# Mutating a helical minibinder against a Pseudomonas DUF7693 protein

The target is a DUF7693 domain-containing protein from Pseudomonas. Its binding site is mostly helical, with adjoining loops, and mixes hydrophobic side chains with charged groups and accessible backbone.

Target sequence: MKALTTREVYQQLRDAAMGTRSLKLIGTPSGSGLQQVEIDGWLLSLEITEGSPTRCRACRCPLGREGSFESWLRTDPVSLLSGWEHAQIERLLGEAAAGQPGLDQVPGQSPESQ

Starting binder, 71 residues: SIDSETKDQIKKKVMIKFDKKPDEFAKHPEKYIDEIMKEFGVSDPELKKELKDFAKEKYKKYKIIIEEEEE

The binder meets the site with helices 1 and 4. Helix 1 covers target Arg14 and Met18, helix 4 runs past target Ser82, Leu80 and Arg7, and both touch target Trp84. All structures and outcomes here are predictions, with no affinity measurements behind them. Each step mutates the template, meaning the best design so far, and is judged against it.

## 1. Phe54Tyr

With Phe54Tyr, the modelled interface deteriorates sharply. In binder helix 4, Phe54 rests against target Ser82 and Trp84, whereas the tyrosine variant cannot be placed on the target with confidence. The only addition is a hydroxyl, which may lack room or a hydrogen-bonding partner here.

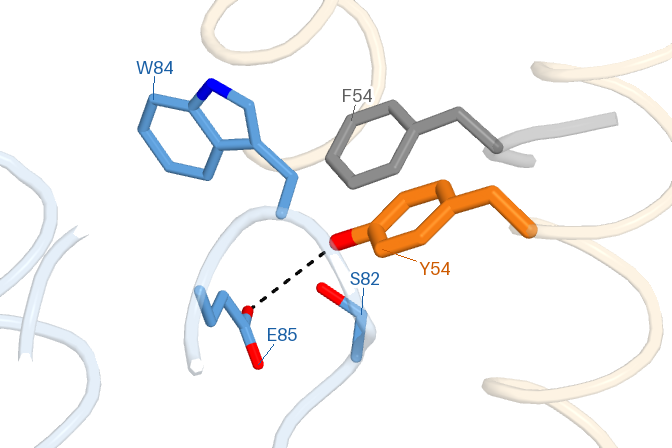
Phe54Tyr, with the old side chain in gray, the new one in orange, and target Ser82, Trp84 and Glu85 in blue. These views use one predicted model apiece and draw its polar contacts as dashes; a bond that most other predictions lack is treated as absent in the text.

## 2. Asp8Asn

The modelled interface deteriorates with Asp8Asn. Asp8, in binder helix 1, touches target Trp84 and hydrogen-bonds to it; after the mutation, the binding geometry is uncertain. Asparagine is similar in size, so the likely loss is the carboxylate, a better acceptor for an indole NH than a neutral amide.

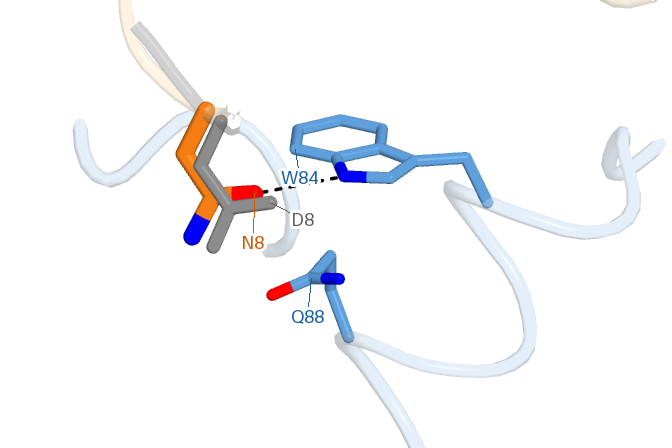
Asp8Asn beside target Trp84 and Gln88.

## 3. Lys11Gly

Lys11Gly makes the modelled interface deteriorate severely. Lys11 lies against target Trp84 from binder helix 1, and the glycine variant yields no reliable complex. Removing the side chain probably uncovers part of the indole, and glycine may also loosen the helix.

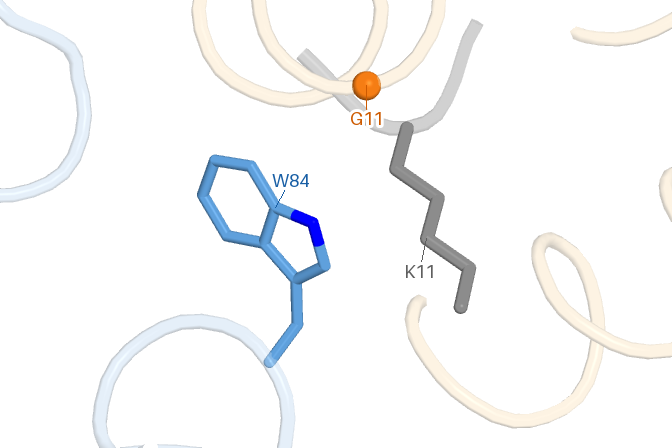
Lys11Gly next to target Trp84.

## 4. Lys61Gln

Lys61Gln leaves the modelled interface about the same, so the template keeps lysine. In binder helix 4, Lys61 hydrogen-bonds to the backbone of target Ser79 and leans on Leu80. Glutamine bonds instead to target Tyr10, Glu85 and the Leu80 backbone. Further along, binder Glu71 gains a salt bridge to target Arg74, while binder Glu68 loses its packing against target Thr75. The gains and losses apparently cancel.

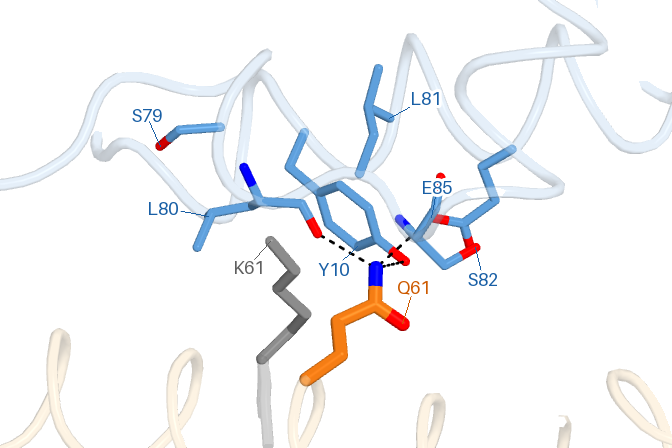
Lys61Gln among target Tyr10, Ser79, Leu80, Leu81, Ser82 and Glu85.

## 5. Met15Trp

After Met15Trp, the modelled interface deteriorates greatly. Met15 reaches from binder helix 1 in among target Arg14, Met18, Trp84 and Glu85. With tryptophan, no trustworthy arrangement emerges. A slim, flexible methionine can adapt to these neighbours, and a rigid double ring probably cannot.

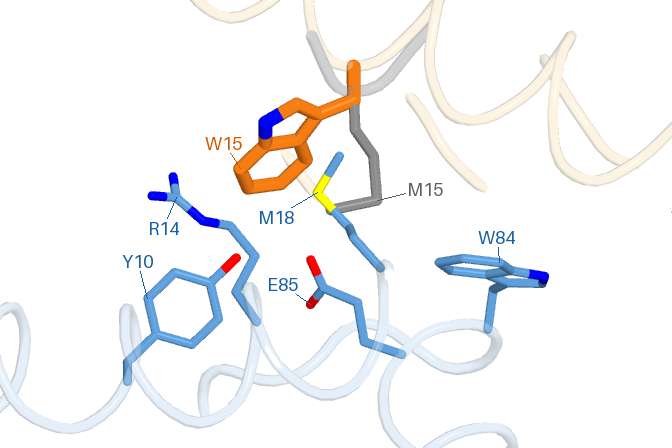
Met15Trp with target Tyr10, Arg14, Met18, Trp84 and Glu85.

## 6. Lys12Val

Lys12Val causes the modelled interface to deteriorate. Lys12, in binder helix 1, lies along target Met18 and Trp84 and hydrogen-bonds to the Met18 backbone. Valine keeps only the Trp84 contact, and binder Glu68 also stops packing against target Thr75. A short, branched side chain offers neither lysine's reach nor its amine, which plausibly accounts for the loss.

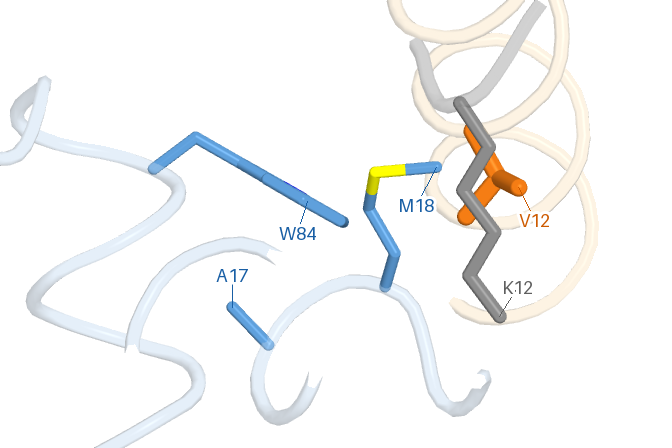
Lys12Val near target Ala17, Met18 and Trp84.

## 7. Lys12Met

The modelled interface deteriorates steeply with Lys12Met. Where binder Lys12 spans target Met18 and Trp84, the variant has no dependable placement. Methionine approximates lysine's hydrocarbon stem but cannot donate the bond to the Met18 backbone, suggesting that length alone is insufficient.

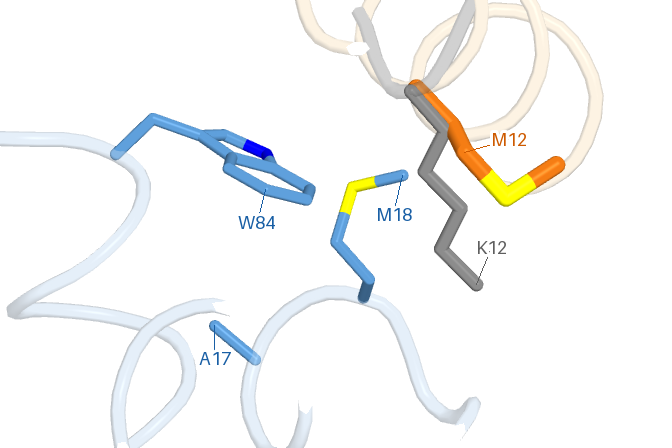
Lys12Met laid onto the template's pose, with target Ala17, Met18 and Trp84.

## 8. Lys12Trp

With Lys12Trp, the modelled interface deteriorates badly. The complex is too uncertain to show what replaces lysine's contacts with target Met18 and Trp84. All three replacements at binder position 12 remove the amine, a likely shared cause, though the contacts do not explain why valine costs least.

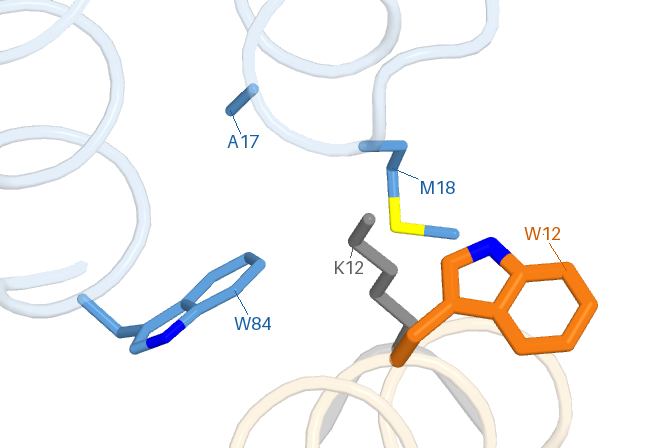
Lys12Trp superposed on the template's pose, alongside target Ala17, Met18 and Trp84.

## 9. Ile65Leu

Ile65Leu improves the modelled interface, and the variant becomes the template. Both isomers touch target Arg7 and Leu80 from binder helix 4, and binder Glu68 actually gives up its packing against target Thr75. The contacts alone therefore do not explain the gain. Leucine branches further from the backbone, which may fit this surface better and generally suits a helix.

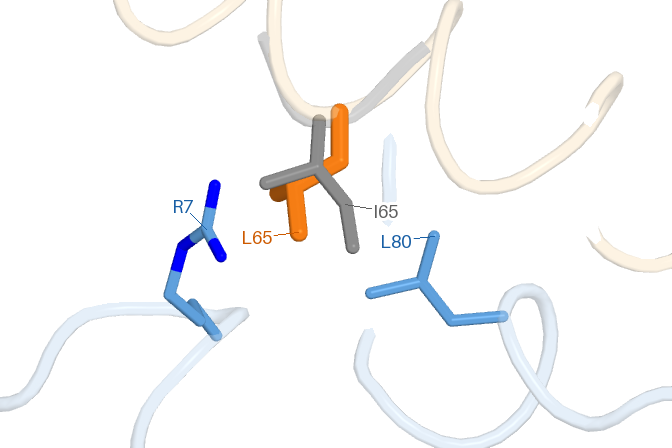
Ile65Leu beside target Arg7 and Leu80.

## 10. Lys11Asn

On introducing Lys11Asn, the modelled interface deteriorates sharply. Binder Lys11 flanks target Trp84, but the asparagine variant settles into no convincing binding mode. A short polar amide probably offers too little surface to the indole and, like glycine, asparagine is a poor helix former.

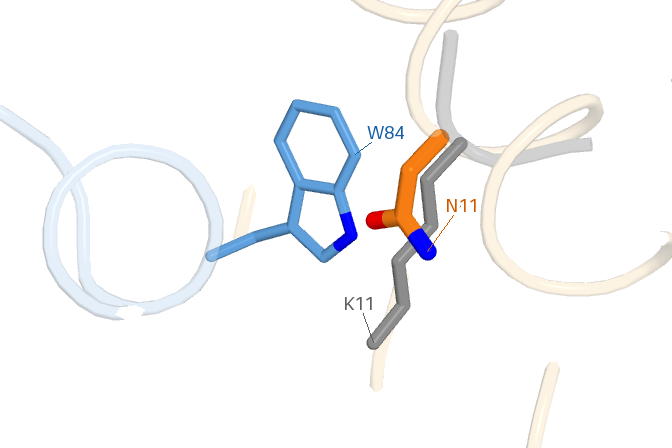
Lys11Asn next to target Trp84.

## 11. Asp44Ser

The modelled interface deteriorates with Asp44Ser. Position 44 is in a binder loop, where neither residue makes lasting contact with the target. An indirect effect on loop shape or overall charge is possible, but the contacts give no explanation.

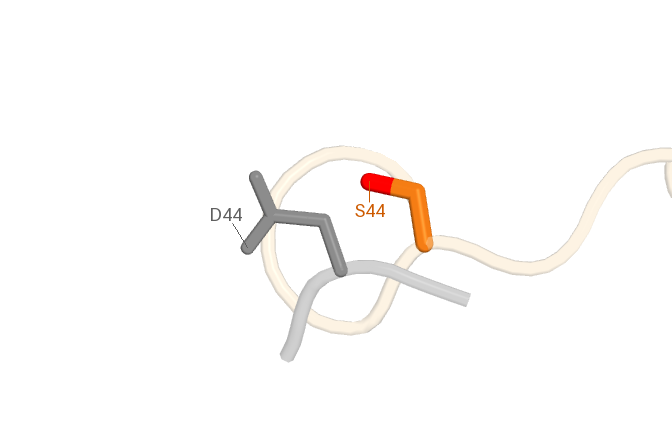
Asp44Ser, with no target residue close enough to draw.

## 12. Ile16Lys

Ile16Lys brings a large deterioration in the modelled interface. Ile16 of binder helix 1 makes a hydrophobic contact with target Met18; with lysine, the binder's position becomes uncertain. A charge is probably unwelcome against the methionine side chain, which offers little to compensate for lost hydration.

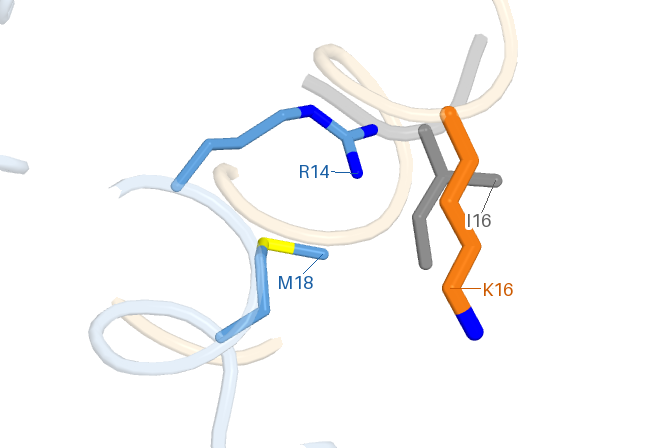
Ile16Lys near target Arg14 and Met18.

## 13. Phe54His

With Phe54His, the modelled interface deteriorates severely. Binder Phe54 sits against target Ser82 and Trp84, and the histidine variant cannot be reliably positioned. Histidine and tyrosine both keep a ring while adding polarity, so this spot seems to need phenylalanine's particular shape and nonpolar surface.

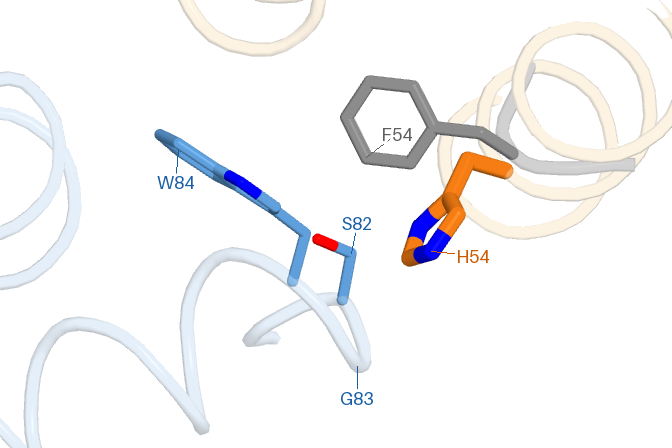
Phe54His with target Ser82, Gly83 and Trp84.

## 14. Leu65Ala

Leu65Ala makes the modelled interface deteriorate, and the template retains leucine. Alanine still touches target Arg7 and Leu80, and binder Ile66 now reaches Arg7 too. A methyl group presumably buries less of this patch than leucine does, even with its neighbour's help.

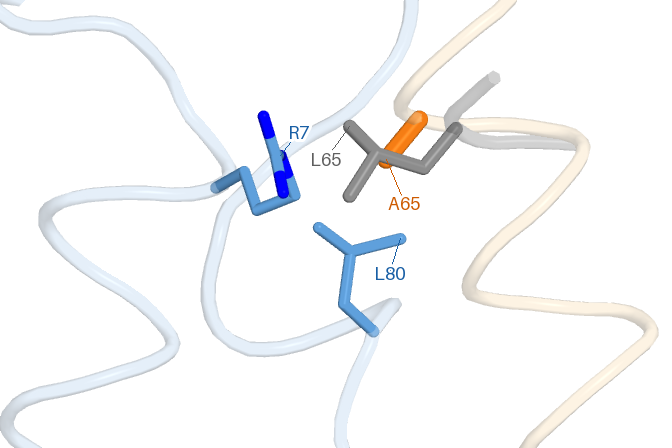
Leu65Ala beside target Arg7 and Leu80.

## 15. Lys11His

The modelled interface improves greatly with Lys11His, which joins Leu65 in the template. Binder position 11 contacts target Trp84 both before and after, so the difference may lie in the quality of that contact. A flat imidazole could meet the indole more snugly than a mobile lysine, while supplying a ring surface that glycine and asparagine lack.

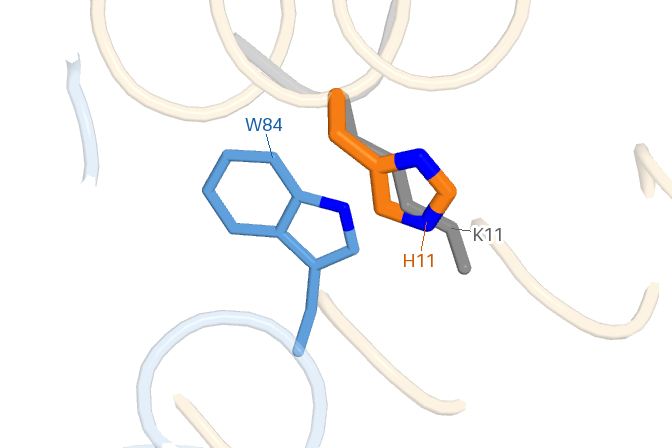
Lys11His next to target Trp84.

## 16. Lys61Arg

After Lys61Arg, the modelled interface deteriorates steeply. In the current template, binder Lys61 hydrogen-bonds to the backbone of target Ser79 and Leu81 and nestles against Leu80 and Leu81. Arginine engages only Leu80, through packing and a backbone hydrogen bond. Since neutral glutamine is tolerated in step 4, on an earlier template, fit probably matters more than charge: the broad guanidinium gives up lysine's bonds without finding glutamine's partners, target Tyr10 and Glu85.

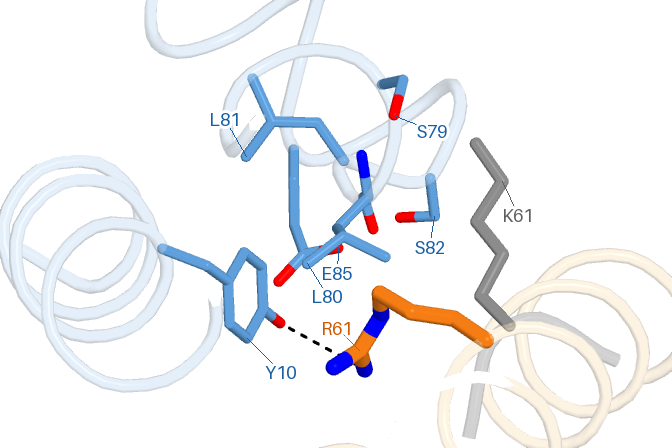
Lys61Arg among target Tyr10, Ser79, Leu80, Leu81, Ser82 and Glu85.

## 17. Asp23Glu

The modelled interface is essentially unchanged by Asp23Glu, and the template keeps aspartate. Neither residue holds a persistent contact with the target from binder helix 2. An extra methylene with the same charge seems to matter little here.

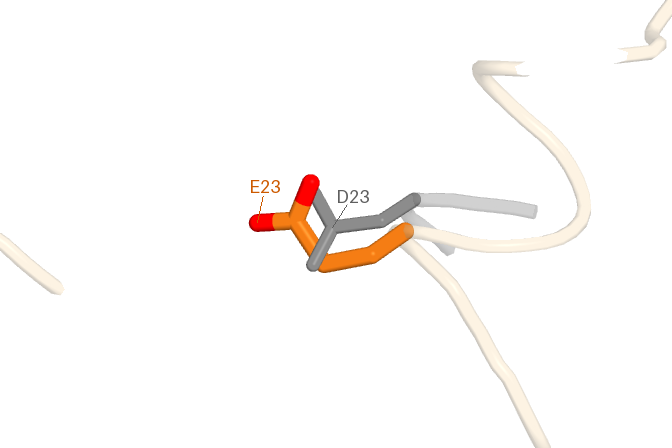
Asp23Glu, with no target residue near enough to appear.

## 18. Phe54His

Phe54His, now on the template carrying His11, makes the modelled interface deteriorate sharply. This time the new contacts can be read: histidine still touches target Trp84 but exchanges phenylalanine's packing against target Ser82 for a hydrogen bond. That bond apparently does not repay the lost nonpolar contact.

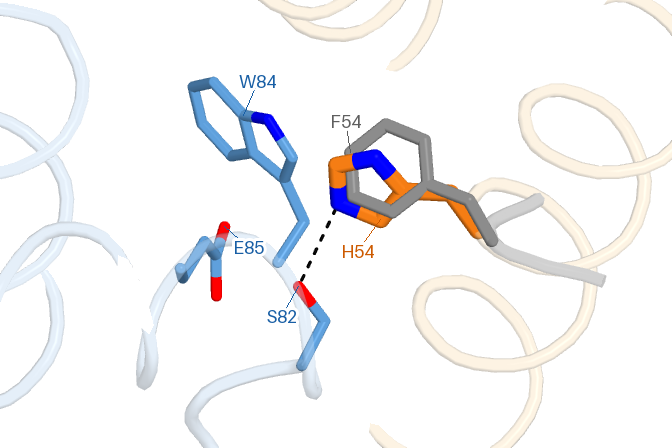
Phe54His with target Ser82, Trp84 and Glu85.

## The resulting design and what the target wants

The best design is Lys11His + Ile65Leu. Its modelled interface is greatly improved over the start and is predicted with confidence.

Final sequence: SIDSETKDQIHKKVMIKFDKKPDEFAKHPEKYIDEIMKEFGVSDPELKKELKDFAKEKYKKYKILIEEEEE

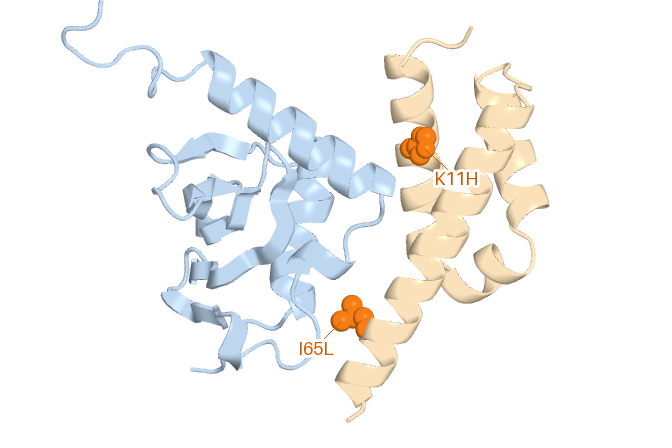
The whole final complex, with the target in pale blue, the binder in pale orange, and the side chains changed by Lys11His + Ile65Leu as orange spheres.

Above all, the predictions favor a close-fitting collar around target Trp84. The binder builds it from a carboxylate at Asp8, a compact ring at His11, a flexible hydrophobe at Met15 and a nonpolar ring at Phe54. Binder Lys12 contributes its long stem while its amine reaches the backbone of target Met18, whose side chain is covered by hydrophobic binder Ile16.

Along binder helix 4, the predictions favor a slender hydrogen-bond donor at position 61, either lysine or, on the starting template, glutamine. At position 65, facing target Arg7 and Leu80, they favor leucine over isoleucine or alanine. Salt bridges join binder Asp19, Lys58, Glu69 and Glu71 to target Arg14, Glu85, Arg7 and Arg74, respectively, although no step tests these binder residues directly.

The binder changes predicted to be most harmful are glycine or asparagine at 11, methionine or tryptophan at 12, a bulky ring at 15, a positive charge at 16, a polar ring at 54 and arginine at 61. Asparagine at 8, valine at 12, serine at loop position 44 and alanine at 65 cost less but are also disfavored. Each side chain has to suit its exact position: histidine touches target Trp84 from both 11 and 54, yet the predictions strongly favor it at the first and strongly disfavor it at the second.